Student: The target is a GNAT family acetyltransferase from Bacillales: MEIYFSPEIINPESQILNVVDQNQKAVGYLAIIFTEKKAYVYGHLEDEGVREDFKDLITPYLQGIAKSKTNLELYSYIATGGKN

The starting binder is an antibody Fv: VH: QVQLVQSGAEVKKPGASVKVSCKASGYTSTFAITEWVRQAPRQGLEWMGEISILFGKARLNQKFKDRVTMTRDTSTSTVYMELSSLRSEDTAVYYCARLEIMERSIYWGQGTLVTVSS VL: DIVMTQTPLSLSVTPGQPASISCRSSQSLDDDIFPTPFYWYLHKPGQPPQLLIYEVSNRASGVPDRFSGSGSGTDFTLKISRVEAEDVGVYYCMQRTYYPHTFGGGTKVEIK

Co-folded model of the target and the binder:
């Protein structure tokens, strides 16, 4: 499954992002707040498959943002739907 | 630094509905989640669902999805849980808990006893 | 739904002695990137649940260092190095990895 961020709000200190598949179907969402040395990420992923693919999406995304800030401590509250 | 005050105890008949409020005060943020947990007499803790303050989206335990509604009012910093079609087994203490994500802290309300009896 | 199985169901402990509580989940709660959202609570009658441990091993503010949490995957443990009278109550594990979030069945701790 290919997934992408679809931004809803982008500001220097805060972002709201949809997680979409190749057909633009929403498969998750998250909010990110940046402070001086921390990034707080919270959101929801539809299922375990999305959760596995999300690792490859979020890691380079945060690394790209960290170029404009010092090393960020990452805090998260992301839950995955237990759909059958 | 955050306080949650819940509405008072309620006595209801089977088939009625109850709406419990949970008002937050102190230094709160919209980057927060409020969840509801209940405990029936001599039973364990049971997660009922949660609502994201920022998104206004609820995720409900499917056990209750047809009977429970969760809403929030950001202007009063209050979250509501409504449980309909009450049964005697819904007699429990209902707690709200607020996760302040940036603080990484969890605050609890004092609990609301709901008694369902005929 | 993730089933959280606690053992033992109850403990009777001599004051000053250690105690250990296990929690086993029906599937792995971990992933490689995010902290595992696994928690321990102490619940005393007439009070809200008290958070003891968040994200497997971190003590909540004000919780004495005699409490420690460990584990990964499906197996998690709460240890109390020296049980004191105020530690009496029912201990619950809880997971927030998957919806619905679920608690263990509880472990009652008493002083003998």
């Amino acid at each position: 499954m290919e997934i992408y961020f679809s931004p809803e709000i982008i500001n220097p200190e805060s972002q709201i992002l949809n997680v979409v598949d190749q057909n633009q179907k929403a498969v998750g969402y998250l909010a990110i707040i940046f402070t001086e040395k921390k990034a707080y990420v919270y959101g929801h992923l539809e299922d375990e498959g999305v959760r596995e693919d999300f690792k490859d999406l979020i890691t380079p995304y945060l690394q790209g943002i960290a170029k404009s800030k010092t090393n960020l401590e990452l805090y998260s509250y992301i839950a995955t739907g237990g759909k059958n | 630094q955050v306080q949650l005050v819940q509405s008072g105890a309620e006595v209801k008949k089977p088939g009625a509905s109850v709406k419990v409020s949970c008002k937050a005060s102190g230094y709160t943020s919209t980057f927060a989640i409020t969840e509801w947990v209940r405990q029936a007499p001599r039973q364990g803790l049971e997660w009922m669902g949660e609502i994201s303050i920022l998104f206004g989206k609820a995720r409900l335990n499917q056990k209750f999805k047809d009977r429970v509604t969760m809403t929030r009012d950001t202007s009063t910093s209050t979250v509501y849980m409504e449980l309909s079609s009450l049964r005697s087994e819904d007699t429990a203490v209902y707690y709200c808990a607020r996760l302040e994500i940036m603080e990484r802290s969890i605050y609890w309300g004092q609990g609301t006893l709901v008694t369902v009896s005929s | 739904d993730i089933v959280m199985t606690q053992t033992p169901l109850s403990l009777s402990v001599t004051p000053g002695q250690p105690a250990s509580i296990s929690c086993r989940s029906s599937q792995s709660l971990d992933d490689d990137i995010f902290p595992t959202p696994f928690y321990w609570y102490l619940h005393k009658p007439g009070q809200p649940p008290q958070l003891l441990i968040y994200e497997v091993s971190n003590r909540a503010s004000g919780v004495p260092d005699r409490f420690s949490g460990s584990g990964s995957g499906t197996d998690f443990t709460l240890k109390i190095s020296r049980v004191e009278a105020e530690d009496v109550g029912v201990y619950y594990c809880m997971q927030r990895t998957y919806y619905p979030h679920t608690f263990g069945g509880g472990t009652k701790v008493e002083i003998k």

What does the site look like?

Tutor: It combines strands rich in aromatic residues, including Tyr40, Tyr42, Tyr75 and Tyr77, with a helix carrying charged Glu48, Arg51 and Lys55. Numbering is sequential along each chain. Every structure and every substitution's effect here is inferred from computational prediction, not measured.

Student: With the starting design as the template, what do heavy-chain R104K and light-chain P35G do together?

Tutor: The mutant is predicted to bind worse. In the template, Arg104 in CDR-H3 rests against target Tyr75, and Pro35 in CDR-L1 grazes target Ser76. The mutant has no reliable modelled placement. Glycine may loosen its loop, but neither substitution can be blamed individually.

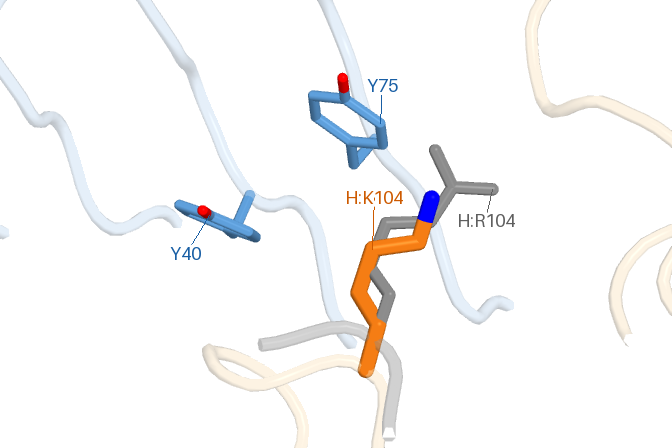
Heavy-chain R104K, with the old side chain gray, the new one orange, and target Tyr40 and Tyr75 blue. In every panel, a dashed line is a polar contact in that particular model; the text counts only contacts that most of the models share.

Student: What about heavy-chain M102P?

Tutor: Predicted affinity decreases sharply. Met102 in CDR-H3 lies against target Ile33 and Tyr40, and its backbone hydrogen-bonds to Tyr40. The mutant cannot be placed with confidence, but a short, rigid proline plausibly lacks methionine's hydrophobic reach.

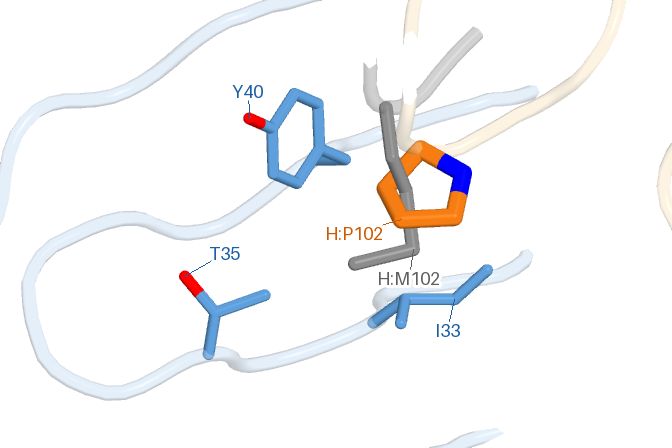
Heavy-chain M102P beside target Ile33, Thr35 and Tyr40.

Student: And heavy-chain F55V?

Tutor: Predicted binding is essentially unchanged, so the template stays. Phe55 in CDR-H2 touches target Ile16, Tyr29, Ala31 and Tyr42, whereas valine reaches only Tyr29. The ring's wider coverage apparently adds little.

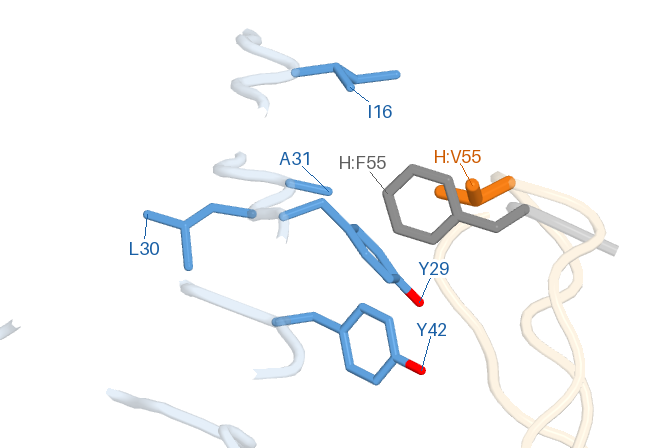
Heavy-chain F55V with target Ile16, Tyr29, Ala31 and Tyr42.

Student: How does light-chain T97L fare?

Tutor: It is predicted to bind better and becomes the template. Both residues at this CDR-L3 position make a backbone-to-backbone hydrogen bond with target Thr80. Elsewhere, heavy-chain Arg104 gains a hydrogen bond to target Tyr75, and light-chain Phe34 reaches target Ile58. The larger, nonpolar leucine may help indirectly by adjusting how the loops sit.

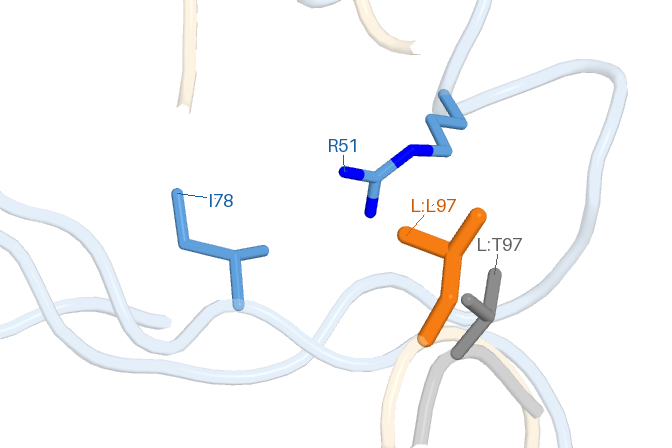
Light-chain T97L near target Arg51 and Ile78.

Student: Suppose heavy-chain M102P is combined with heavy-chain I106Y?

Tutor: Computed binding goes down. Proline keeps the contact and backbone hydrogen bond with target Tyr40 but loses target Ile33. Heavy-chain Phe31 also leaves target Tyr42, and heavy-chain Arg104 loses its new hydrogen bond. Position 106 has no consistent target contact either way, so proline, already unfavorable alone, is the likelier cause.

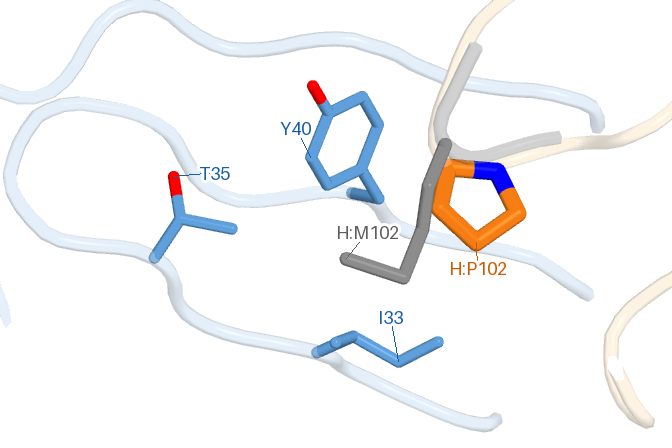
Heavy-chain M102P with target Ile33, Thr35 and Tyr40.

Student: What does light-chain L97I do?

Tutor: It is predicted to be neutral, and leucine stays. Isoleucine preserves the backbone bond to target Thr80 and touches target Arg51, while heavy-chain Phe55 loses target Ile16. Either aliphatic shape seems acceptable.

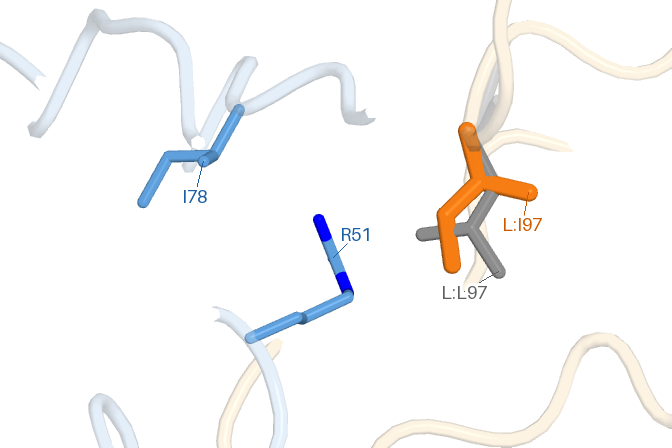
Light-chain L97I beside target Arg51 and Ile78.

Student: And light-chain R96W?

Tutor: Predicted affinity hardly moves, so arginine remains. In this template, Arg96 of CDR-L3 only brushes target Ala79, as does tryptophan, while light-chain Phe34 loses target Ile58. The large ring appears to find no useful surface.

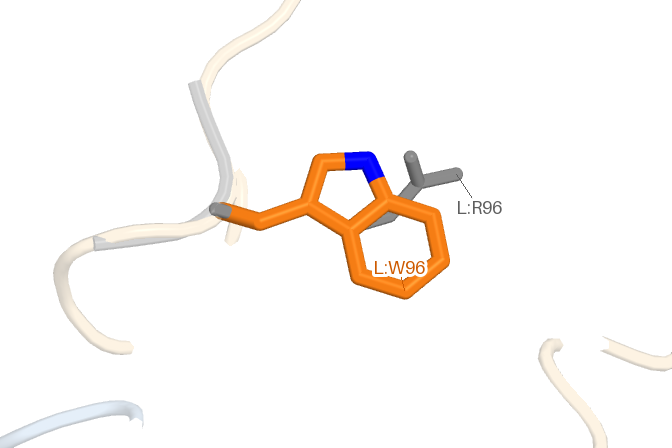
Light-chain R96W, with no target residue near enough to draw.

Student: What happens with light-chain Y98R?

Tutor: Predicted binding is reduced. Tyr98 in CDR-L3 lies against target Glu48 and Thr80. Arginine forms a salt bridge with Glu48, but gives up Thr80 and brings its positive charge near target Arg51. Light-chain Phe34 also loses target Ile58. Repulsion and lost packing probably outweigh the new ion pair.

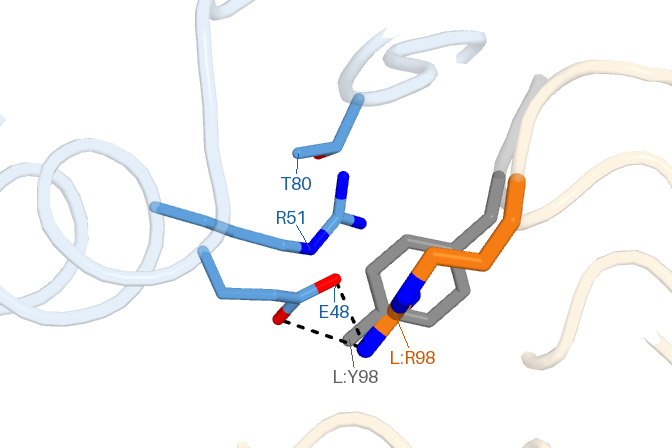
Light-chain Y98R among target Glu48, Arg51 and Thr80.

Student: How about light-chain E55T with light-chain L97Q?

Tutor: That pair is predicted to be strongly deleterious. In the template, Glu55 of CDR-L2 skims target Ser76, and Leu97 has its backbone bond to target Thr80. No dependable arrangement emerges for the mutant. Polar glutamine may suit position 97 poorly, but its effect cannot be separated from that of E55T.

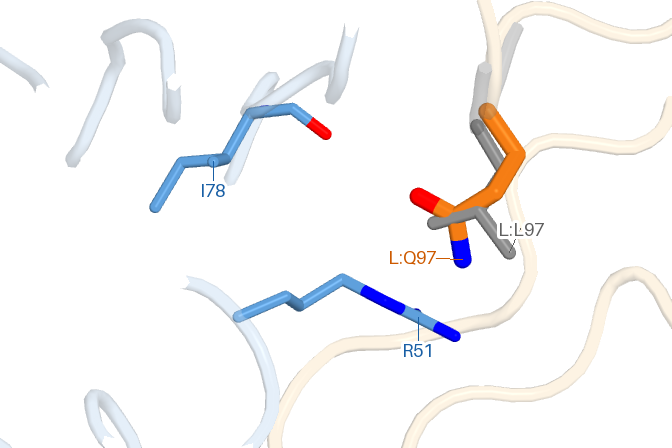
Light-chain L97Q near target Arg51 and Ile78.

Student: What about light-chain Y98L?

Tutor: Computed binding holds about level, and tyrosine stays. Leucine keeps the contacts with target Glu48 and Thr80, while light-chain Asp31 gains a salt bridge to target Lys55. Taken with the arginine mutant, this suggests that uncharged bulk matters here more than aromaticity.

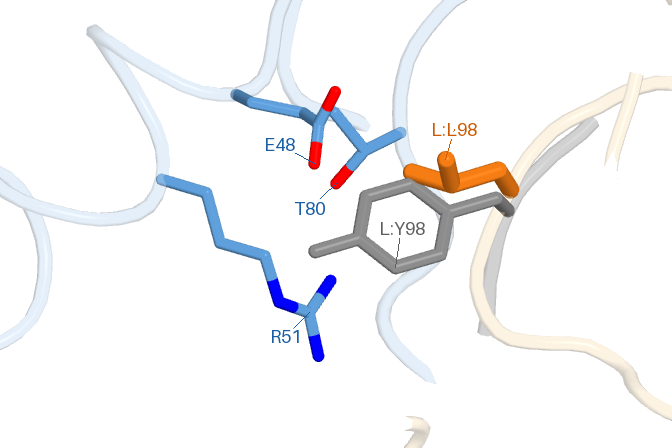
Light-chain Y98L with target Glu48, Arg51 and Thr80.

Student: And light-chain I33L?

Tutor: This substitution is predicted to be neutral and is not kept. Ile33 in CDR-L1 leans on target Lys55, whereas leucine just grazes target Ile58, Thr59 and Leu74. Light-chain Asp31 gains the bridge to Lys55 as light-chain Phe34 loses Ile58, so the changes may cancel.

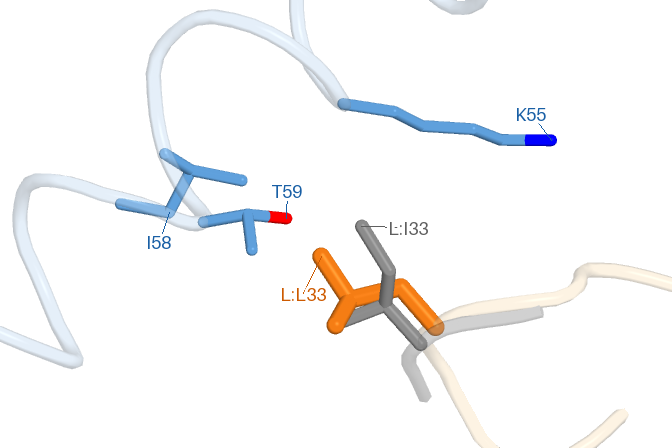
Light-chain I33L beside target Lys55, Ile58 and Thr59.

Student: What comes of heavy-chain R59K?

Tutor: Predicted binding is about the same, leaving the template as it is. Arg59 in CDR-H2 touches and hydrogen-bonds to target His44. Lysine still touches His44 but bonds to target Asn84 instead, apparently an even trade.

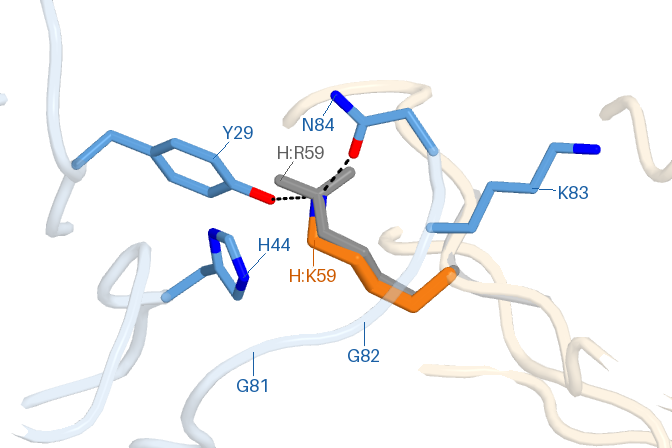
Heavy-chain R59K with target residues including Tyr29, His44 and Asn84.

Student: How does light-chain P35I compare?

Tutor: Predicted affinity increases, making this mutant the template. Where proline scarcely met target Ser76, isoleucine forms a backbone hydrogen bond to it and settles against target Tyr75. Replacing proline frees a backbone NH and relaxes the loop's geometry, which may allow that bond. Light-chain Asp31 and Phe34 also engage target Lys55, and heavy-chain Phe55 reaches target Leu30.

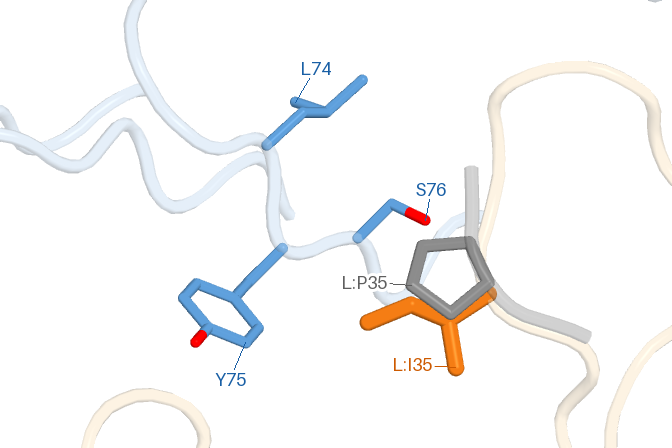
Light-chain P35I alongside target Leu74, Tyr75 and Ser76.

Student: What about heavy-chain F31L?

Tutor: Computed binding is roughly unchanged, so the template holds. Phe31 in CDR-H1 covers target Ala31, Ile33, Tyr40 and Tyr42, and leucine retains only Tyr42. Heavy-chain Arg59 and Gln62 pick up target Asn84 and Lys83 respectively, perhaps compensating, although heavy-chain Arg104 nears like-charged target Lys38 and light-chain Tyr98 loses its packing against target Glu48.

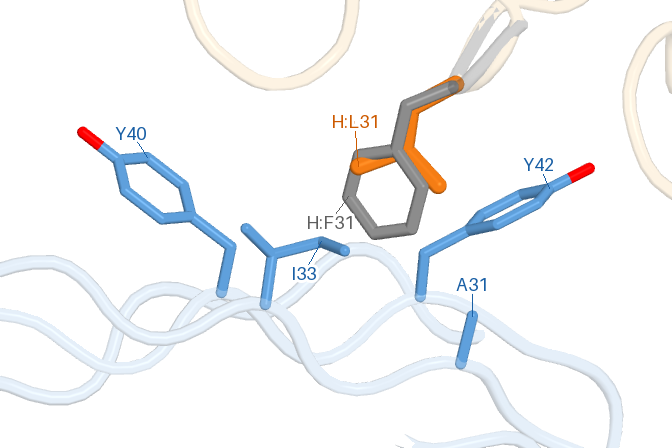
Heavy-chain F31L with target Ala31, Ile33, Tyr40 and Tyr42.

Student: And heavy-chain F31L together with light-chain P37L?

Tutor: Predicted binding is improved, and both substitutions are kept. Leu31 again touches only target Tyr42. Pro37 in CDR-L1 had no lasting target contact, but leucine reaches target Tyr77, and heavy-chain Arg59 gains a hydrogen bond to target Tyr29. Because F31L alone is neutral on the same template, P37L probably supplies the gain, perhaps by burying more of the Tyr77 ring.

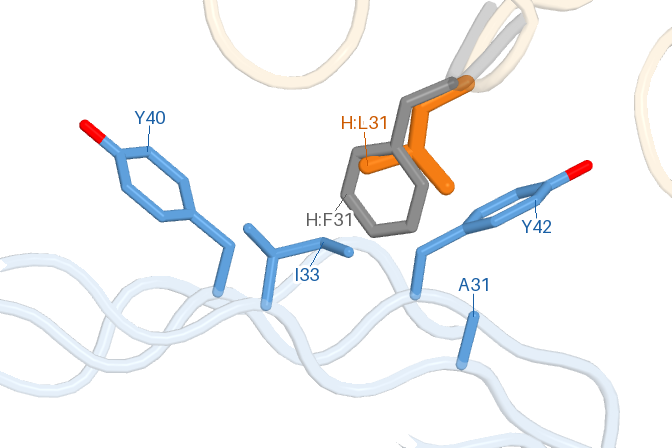
Heavy-chain F31L beside target Ala31, Ile33, Tyr40 and Tyr42.

Student: Which design is best overall?

Tutor: The one carrying heavy-chain F31L and light-chain P35I, P37L and T97L. It is predicted to bind far better than the start, with a confidently modelled interface.

Its sequence is: VH: QVQLVQSGAEVKKPGASVKVSCKASGYTSTLAITEWVRQAPRQGLEWMGEISILFGKARLNQKFKDRVTMTRDTSTSTVYMELSSLRSEDTAVYYCARLEIMERSIYWGQGTLVTVSS VL: DIVMTQTPLSLSVTPGQPASISCRSSQSLDDDIFITLFYWYLHKPGQPPQLLIYEVSNRASGVPDRFSGSGSGTDFTLKISRVEAEDVGVYYCMQRLYYPHTFGGGTKVEIK

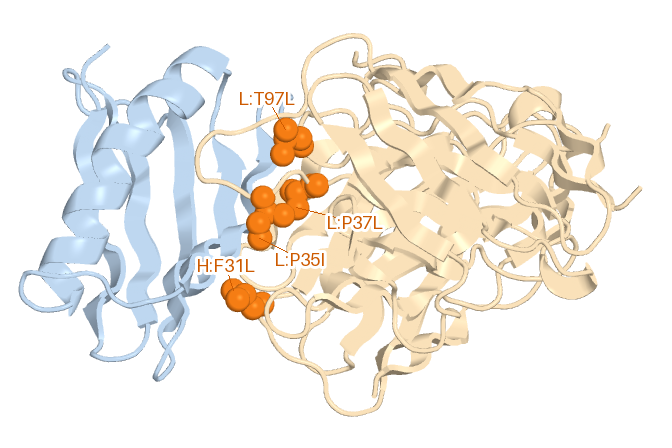
The final complex, with the target pale blue, the binder pale orange, and side chains that differ from the start as orange spheres.

Student: So what does this target want from a binder?

Tutor: The predictions favor aliphatic side chains against the target's strand tyrosines: light-chain Ile35 on Tyr75, light-chain Leu37 on Tyr77, and heavy-chain Met102 on Tyr40. Heavy-chain Ile33, Leu99 and Ile101 also surround Tyr77, though no mutant tests them. Backbone hydrogen bonds tie the light-chain loops to target Ser76 and Thr80.

Near the helix, the predictions favor leucine or isoleucine at light-chain 97 and uncharged bulk at light-chain 98. Light-chain Phe34 supplies an aromatic surface, while light-chain Asp31 and Asp32 meet the positive patch of target Arg51 and Lys55, although these too are untested. Heavy-chain 31, 55 and 59 and light-chain 33 and 96 tolerate the alternatives tried.

The predictions disfavor proline at heavy-chain 102 and arginine at light-chain 98, beside target Arg51. They also argue against pairing heavy-chain R104K with light-chain P35G, or light-chain E55T with L97Q.